Picture a patch of protein surface made from two neighbouring pieces: a strand near the start of the chain, with a helix alongside it. The strand offers backbone that another strand can pair with; the helix offers greasy side chains, with charged ones among them. This is the face our binder, a nanobody, covers on glucosamine 6-phosphate N-acetyltransferase, the enzyme that acetylates glucosamine 6-phosphate. The structures here are computer models, and the binding outcomes are likewise estimates computed from predicted interfaces; nothing has been measured. Residues are counted straight along each chain.

The target, possibly one domain of the full protein: MEYKVVLGDWDSLQPPARLVRDEVFIQEQKVPVEEEWDDMDKECLHAVAYDKNGETLGTARLLPDGHIGRMAVRKIGRGFGVGGAMLKLLILQAKERGHKEVVLSAQIHAEKFYTRHGFVREGEEYMDAGIPHVQMRHVFV

The starting nanobody, our first baseline: QVQLQESGGGLVQPGGSLRLSCAASGTISSINFMGWYRQAPGKERELVASILGENVFVYAESVEGRFTISRDNVKNTLYLQMNSLKPEDTAMYYCRDITTNSWGQGTQVTVSS

Predicted complex (target, then binder):
Amino acid sequence: MEYKVVLGDWDSLQPPARLVRDEVFIQEQKVPVEEEWDDMDKECLHAVAYDKNGETLGTARLLPDGHIGRMAVRKIGRGFGVGGAMLKLLILQAKERGHKEVVLSAQIHAEKFYTRHGFVREGEEYMDAGIPHVQMRHVFV
Amino acid sequence: QVQLQESGGGLVQPGGSLRLSCAASGTISSINFMGWYRQAPGKERELVASILGENVFVYAESVEGRFTISRDNVKNTLYLQMNSLKPEDTAMYYCRDITTNSWGQGTQVTVSS
């Protein structure tokens, strides 16, 4: 599958990003609405993936401090490397900003995905929005 | 070490088009991890467009729909087709091999009446 990733701010990418997060986090994963949204989106660099027909496939964000979050891929986009492409792109952007590392809070079921991309588990598991998580870090060489 | 040489920059009126080329030589065997960046005077260098693997194309929102990145694997050449150019696109444009973190010398694009 050929797809495109667009990088931009929240003002530009909020509609497609909200569509993906609503479908994946709220509807599929049953994250409470009040726990999904925070005030950090306006400060973040966002990525949104689209297929060749303009269909939204996924989203992710990079915070000013190097934290990556809100990584989501719609079912129709799964199995094509969309999440990995967005993750690699945000890692590149973090490096270009001068960050020495990136950090994220991984849902446990996605831990192997992040490990394949150079992240290492640190600390204990914890619950966030009813889903087990663990912090993971990728230190740049 | 890869060697990168950009060409195709110039002076163009608003609404015009330019096509940038970046010839890659040396140890590069594929142009599937390369991109275009730009730097305007007094600003930070920023991503314009890149290719991340065989089927992933990346664009800054500010150029999406106007610019198209492409490649020729036989010639080891990366292209940037720039349509509907605006004064704010004025910058030095750099080709980059992301895998080796190698940069070209840049080609100037100036959009002015």
């Amino acid at each position: 599958m050929e797809y495109k990733v667009v990088l931009g701010d929240w003002d530009s990418l909020q509609p497609p990003a909200r569509l993906v997060r609503d479908e994946v986090f709220i509807q599929e994963q049953k994250v409470p609405v009040e726990e999904e949204w925070d005030d950090m989106d306006k400060e973040c660099l966002h990525a949104v993936a689209y297929d060749k027909n303009g269909e939204t496939l996924g989203t992710a964000r990079l915070l000013p401090d190097g934290h990556i979050g809100r990584m989501a891929v719609r079912k129709i986009g799964r199995g094509f490397g969309v999440g990995g492409a967005m993750l690699k792109l945000l890692i590149l952007q973090a490096k270009e900003r001068g960050h020495k590392e990136v950090v994220l809070s991984a849902q446990i079921h996605a831990e192997k995905f992040y490990t394949r991309h150079g992240f290492v588990r640190e600390g204990e598991e914890y619950m966030d929005a009813g889903i087990p998580h663990v912090q993971m870090r990728h230190v740049f060489v | 070490q890869v060697q990168l040489q950009e060409s195709g920059g110039g002076l163009v009126q608003p609404g015009g088009s330019l096509r940038l080329s970046c010839a890659a030589s040396g140890t590069i065997s594929s142009i599937n991890f390369m991109g275009w960046y730009r730097q305007a005077p007094g600003k930070e260098r920023e991503l314009v467009a890149s290719i991340l693997g065989e089927n992933v194309f990346v664009y800054a929102e500010s150029v999406e729909g106007r610019f198209t990145i492409s490649r020729d694997n036989v010639k080891n050449t990366l292209y940037l087709q720039m349509n509907s150019l605006k004064p704010e696109d004025t910058a030095m444009y750099y080709c980059r091999d992301i895998t080796t973190n190698s940069w070209g010398q840049g080609t100037q694009v100036t959009v002015s009446s």

How does this nanobody hold on? Its second loop and the framework just after it run along the target's strand, with backbone hydrogen bonds from Asn55, Phe57, Tyr59 and Glu61 to target residues Tyr3, Val5 and Leu7. Binder Leu52 and Val58 lean on target Leu89, and binder Ile98 on target Leu92. Charge helps at the edges: binder Glu64 pairs with target Lys4, and binder Arg96 with target Glu96, which also takes a hydrogen bond from binder Tyr37.

Begin with Asn55 in the second loop. Its side chain hydrogen-bonds to the backbone of target Met1, and its backbone bonds with that of Tyr3. So if I introduce Asn55Ile, does binding go down? Yes, it is predicted to drop, and the baseline stays. The model finds no trustworthy placement for the isoleucine, so its contacts can't be read. A likely reason is that a bulkier, branched side chain fits poorly here.

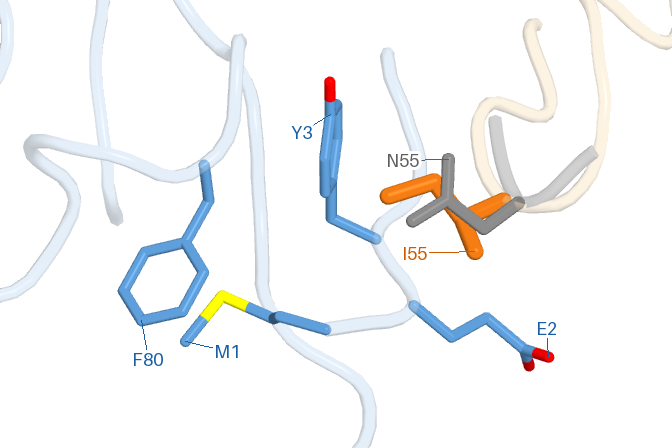
Asn55Ile laid onto the earlier design's pose, with the old side chain in gray, the new one in orange and target residues Met1, Glu2, Tyr3 and Phe80 in blue. Only one of the repeated predictions is pictured each time, with dashes for its possible hydrogen bonds; the description keeps to bonds found in a majority of the models.

Now Phe33, in the first loop, which makes no lasting contact with the target. Evaluate how Phe33Val affects this binder compared with the baseline. It probably outperforms the baseline by a wide margin, and so replaces it. Yet Val33 touches nothing on the target either, and Leu52 even loses its hold on Leu89. The contacts do not explain this gain.

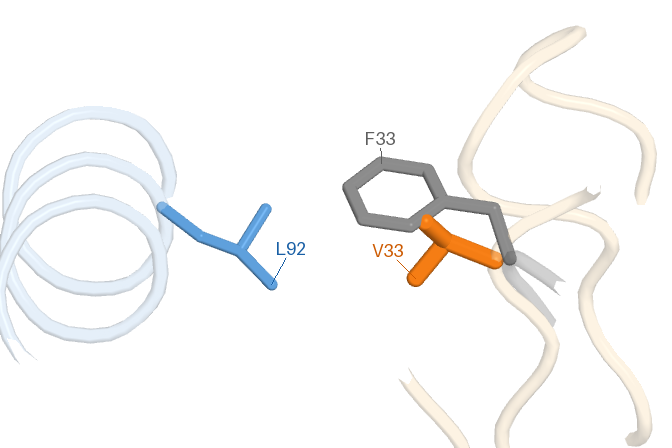
Phe33Val, shown with target residue Leu92.

Next is Asn101, in the third loop, also without a lasting target contact. Would you kindly tell me whether the Asn101Asp variant is a gain or a loss for binding, in your view? Seemingly a gain, by the prediction, and it becomes the baseline. Asp101 brings a negative charge but meets no target residue, so the contacts give us no reason.

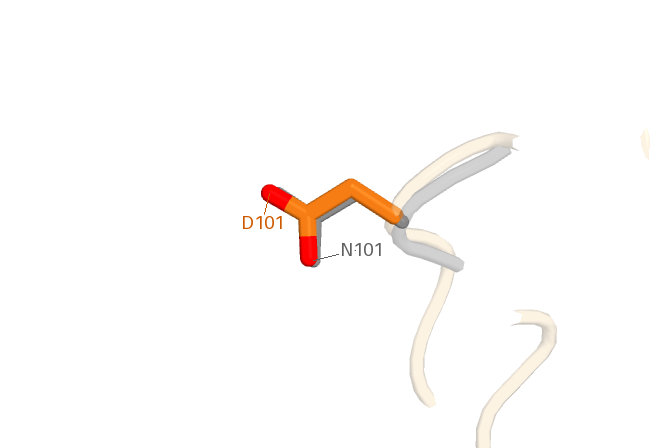
Asn101Asp, with no target residue close enough to be drawn.

Turn to Tyr59, in the second loop. Its ring lies against target Lys4, while its backbone bonds with Val5 and Leu7. So if I introduce Tyr59Asn, does binding go down? Yes, the model expects a steep drop, and the baseline stands. Asn59 has no reliable modelled position. Presumably a small polar side chain cannot replace the broad aromatic ring.

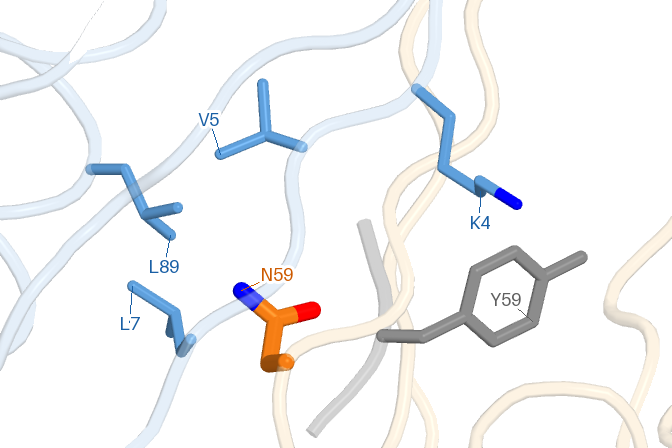
Tyr59Asn laid onto the earlier design's pose, near target residues Lys4, Val5, Leu7 and Leu89.

Back to position 55. In the current baseline, Asn55 rests against target Glu2 and keeps its backbone bond with Tyr3. Evaluate how Asn55Gly affects this binder compared with the baseline. It probably outperforms it, and glycine is carried forward. The backbone bond with Tyr3 survives; nearby, Leu52 now touches target Ala85, while Val58 lets go of Leu7. Perhaps this spot simply prefers very little side chain.

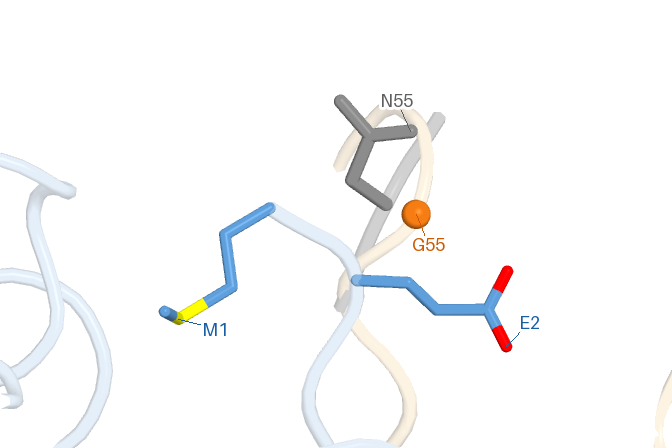
Asn55Gly, beside target residues Met1 and Glu2.

What about Val58, in the second loop, which sits against target Leu89? Would you kindly tell me whether the Val58Ile variant is a gain or a loss for binding, in your view? Seemingly a loss, and a large one in the prediction, so valine stays. Ile58 still sits against Leu89, just as valine did. The substitution adds a single carbon, and the contacts don't show why it should cost so much.

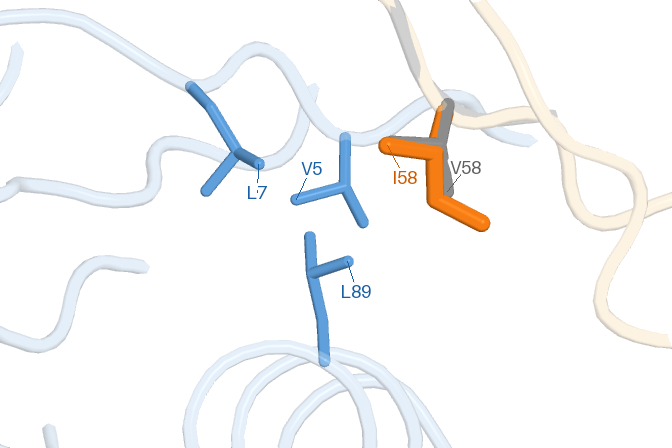
Val58Ile, with target residues Val5, Leu7 and Leu89.

Return to Tyr59, whose backbone still bonds with target Val5 and Leu7. So if I introduce Tyr59Asp, does binding go down? Yes, a large drop is predicted, and tyrosine remains. Asp59 has no dependable placement in the model. Like asparagine, aspartate is small and has no ring, which may be the trouble; its negative charge, with Lys4 close by, does not rescue it.

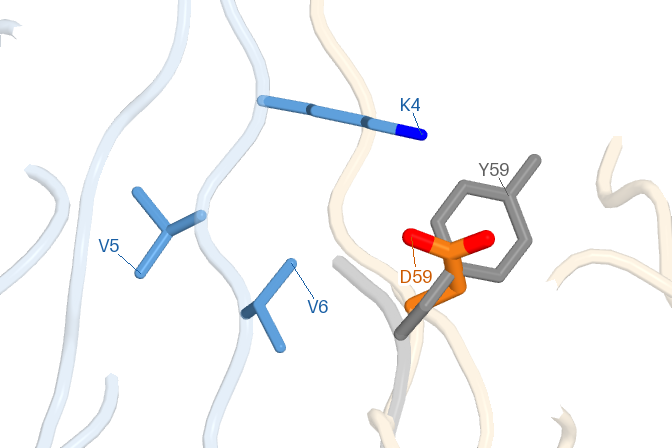
Tyr59Asp, near target residues Lys4, Val5 and Val6.

Ser30, in the first loop, makes no lasting contact with the target. Evaluate how Ser30Asp affects this binder compared with the baseline. It probably matches the baseline, which is kept. Asp30 finds no target partner either, so a negligible effect is unsurprising.

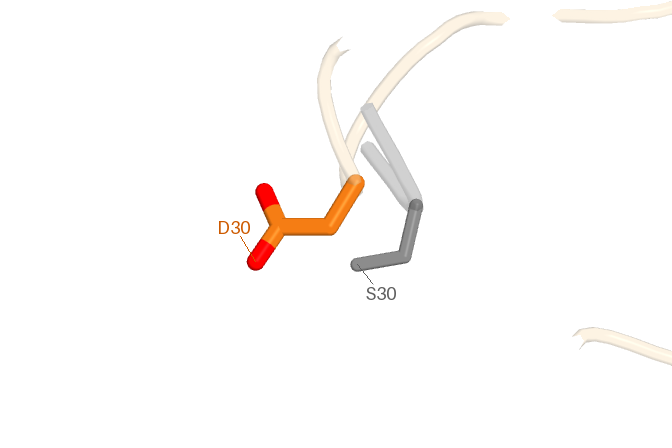
Ser30Asp, with no target residue close enough to be drawn.

Consider Ile98, in the third loop, which presses on target Leu92. Would you kindly tell me whether the Ile98Tyr variant is a gain or a loss for binding, in your view? Seemingly a loss, on the computed ranking, and isoleucine stays. Tyr98 still reaches Leu92, while Leu52 shifts from Ala85 to Leu89 and Val58 picks up Leu7. Perhaps a larger ring with a polar hydroxyl suits this greasy spot less well than isoleucine.

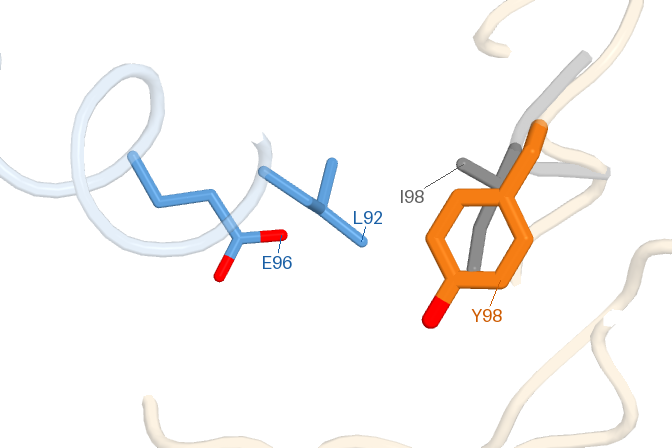
Ile98Tyr, with target residues Leu92 and Glu96.

Leu52, in the second loop, touches target Ala85 in the baseline. So if I introduce Leu52Ile, does binding go down? Yes, it is predicted to fall sharply, and leucine is retained. Ile52 sits against Leu89 instead, and Val58 gains Leu7. The two side chains are equally greasy but branch differently, so shape is the likelier culprit.

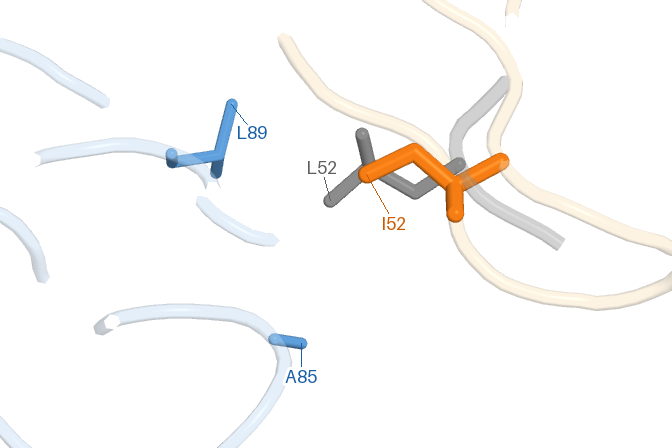
Leu52Ile, with target residues Ala85 and Leu89.

Val58 again, still resting on target Leu89. Evaluate how Val58Thr affects this binder compared with the baseline. It probably underperforms the baseline, which keeps its valine. Thr58 touches both Val5 and Leu89, and Leu52 trades Ala85 for Leu89. Threonine is about valine's size but carries a hydroxyl, and that polarity may be unwelcome among greasy neighbours.

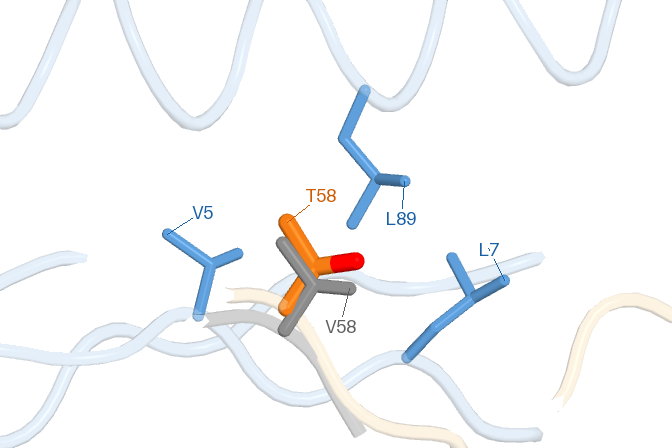
Val58Thr, with target residues Val5, Leu7 and Leu89.

Gly55 now offers the target only its backbone bond with Tyr3. Would you kindly tell me whether the Gly55Tyr variant is a gain or a loss for binding, in your view? Seemingly a loss, and a heavy one by the prediction, so glycine stays. Tyr55 keeps the backbone bond and adds a contact with Glu2; Val58 gains Leu7, but Leu52 loses Ala85. As with isoleucine here, bulk is the probable problem.

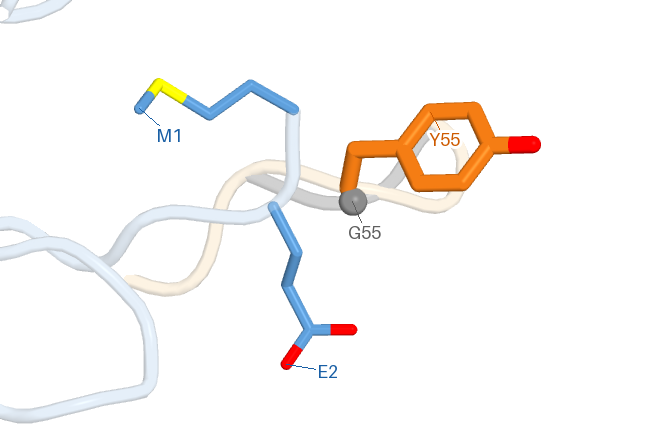
Gly55Tyr, beside target residues Met1 and Glu2.

Suppose Val58, on target Leu89, gives way to a charged residue. So if I introduce Val58Glu, does binding go down? Yes, the model predicts a large drop, and the baseline is unchanged. Glu58 gets no credible position. A negative charge probably sits badly in greasy surroundings.

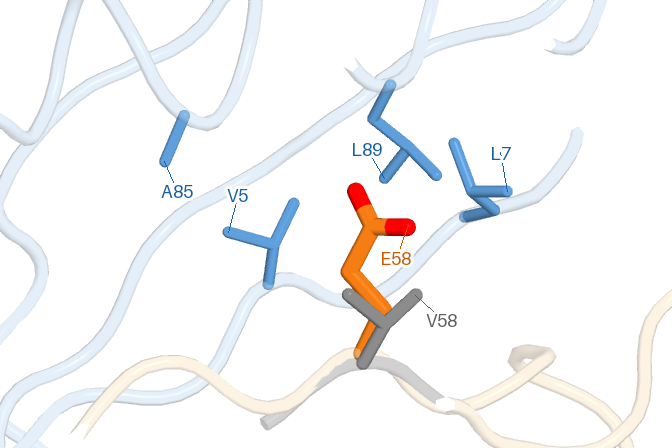
Val58Glu laid onto the earlier design's pose, with target residues Val5, Leu7, Ala85 and Leu89.

Phe57, in the second loop, covers target Glu2 and shares backbone bonds with Tyr3 and Val5. Evaluate how Phe57Leu affects this binder compared with the baseline. It probably matches the baseline, and phenylalanine is kept. Leu57 retains only the Val5 bond, and Gly55 loses its bond with Tyr3. Those losses would suggest a decline, so the contacts do not account for the even result.

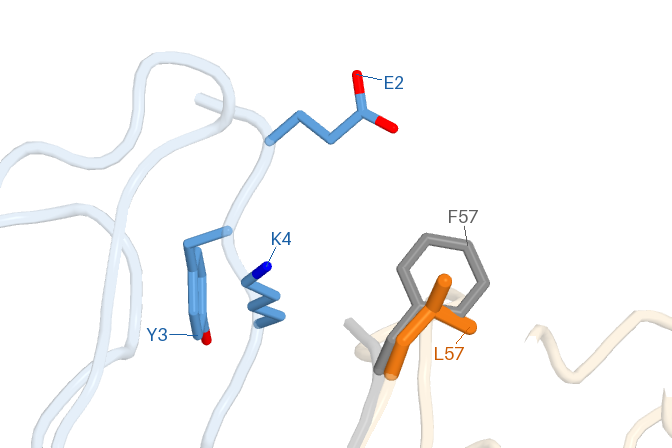
Phe57Leu, with target residues Glu2, Tyr3 and Lys4.

And the opposite charge at Val58, where valine meets target Leu89? Would you kindly tell me whether the Val58Lys variant is a gain or a loss for binding, in your view? Seemingly a loss, again predicted to be large, and valine stays. Lys58 has no position the model can vouch for. Since glutamate fares badly too, charge of either sign seems unsuitable.

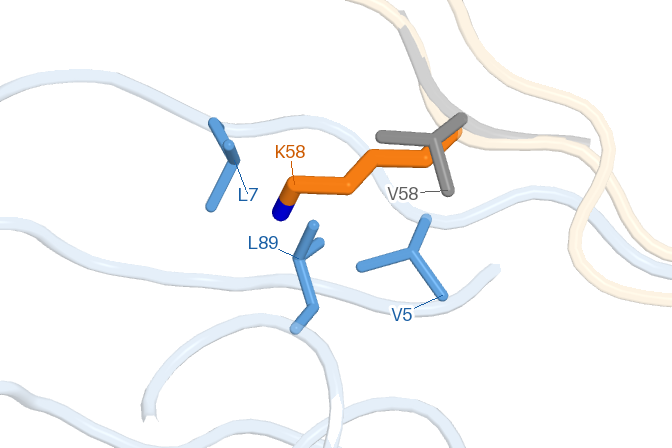
Val58Lys laid onto the earlier design's pose, with target residues Val5, Leu7 and Leu89.

Glu54, in the second loop, has no lasting target contact. So if I introduce Glu54Arg, does binding go down? Yes, a steep fall is predicted, and glutamate remains. Arg54 touches nothing on the target either, though Leu52 loses Ala85. The reversal of charge may matter, but no contact shows how.

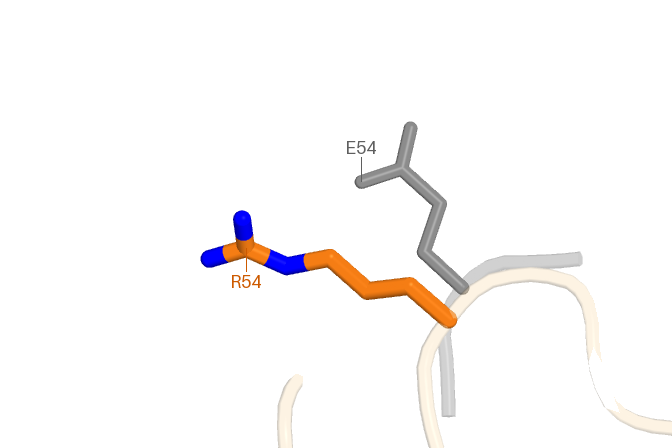
Glu54Arg, with no target residue close enough to be drawn.

Now take two substitutions together, Val33Trp and Val58Ile. In the baseline, Val33 touches nothing on the target and Val58 rests on Leu89. Evaluate how Val33Trp with Val58Ile affects this binder compared with the baseline. The pair probably outperforms it and is carried forward. Trp33 now lies against target Lys88, Leu89 and Leu92, while Ile58 keeps Leu89. The large aromatic surface may well help, but the tryptophan has not been tried alone. Isoleucine alone was predicted to hurt, so the two may depend on each other.

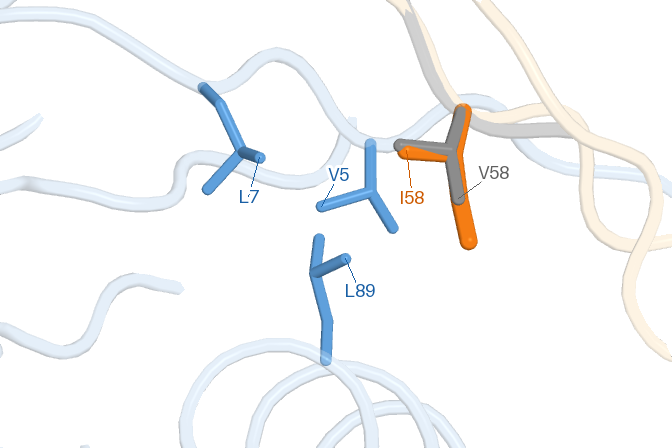
Val58Ile in the variant that also carries Val33Trp, with target residues Val5, Leu7 and Leu89.

That pair completes the best design overall, predicted to bind far better than the starting nanobody. It differs from the start by Phe33Trp, Asn55Gly, Val58Ile and Asn101Asp: QVQLQESGGGLVQPGGSLRLSCAASGTISSINWMGWYRQAPGKERELVASILGEGVFIYAESVEGRFTISRDNVKNTLYLQMNSLKPEDTAMYYCRDITTDSWGQGTQVTVSS

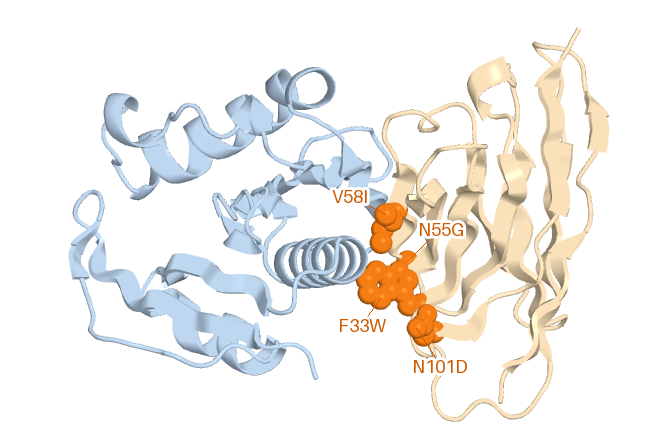
The whole final complex, target in pale blue and binder in pale orange, with the side chains that differ from the start as orange spheres.

So what does this target want from a binder? Along its strand, the predictions favor a matching stretch of binder backbone, from position 55 to 61. Within it, position 55 favors glycine, and bulk there is best avoided. Position 59 favors tyrosine over small polar residues. Position 57 seems to accept either phenylalanine or leucine.

Against the helix, the predictions favor greasy side chains of the right shape: leucine rather than isoleucine at 52, and isoleucine rather than tyrosine at 98. Position 58 should stay greasy, avoiding charge and probably a hydroxyl; valine is favored there, with isoleucine doing well only alongside Trp33. At position 33, valine is favored over phenylalanine, and tryptophan looks promising in that same pairing, though its own share is unknown.

At the edges, the models keep binder Glu64 with target Lys4, and binder Tyr37 and Arg96 with target Glu96. These were never varied, so their worth is inferred from contacts alone. Away from direct contact, the predictions favor aspartate at 101 and glutamate rather than arginine at 54, and are indifferent between serine and aspartate at 30. Residues that touch nothing can still matter, even when the model cannot say why.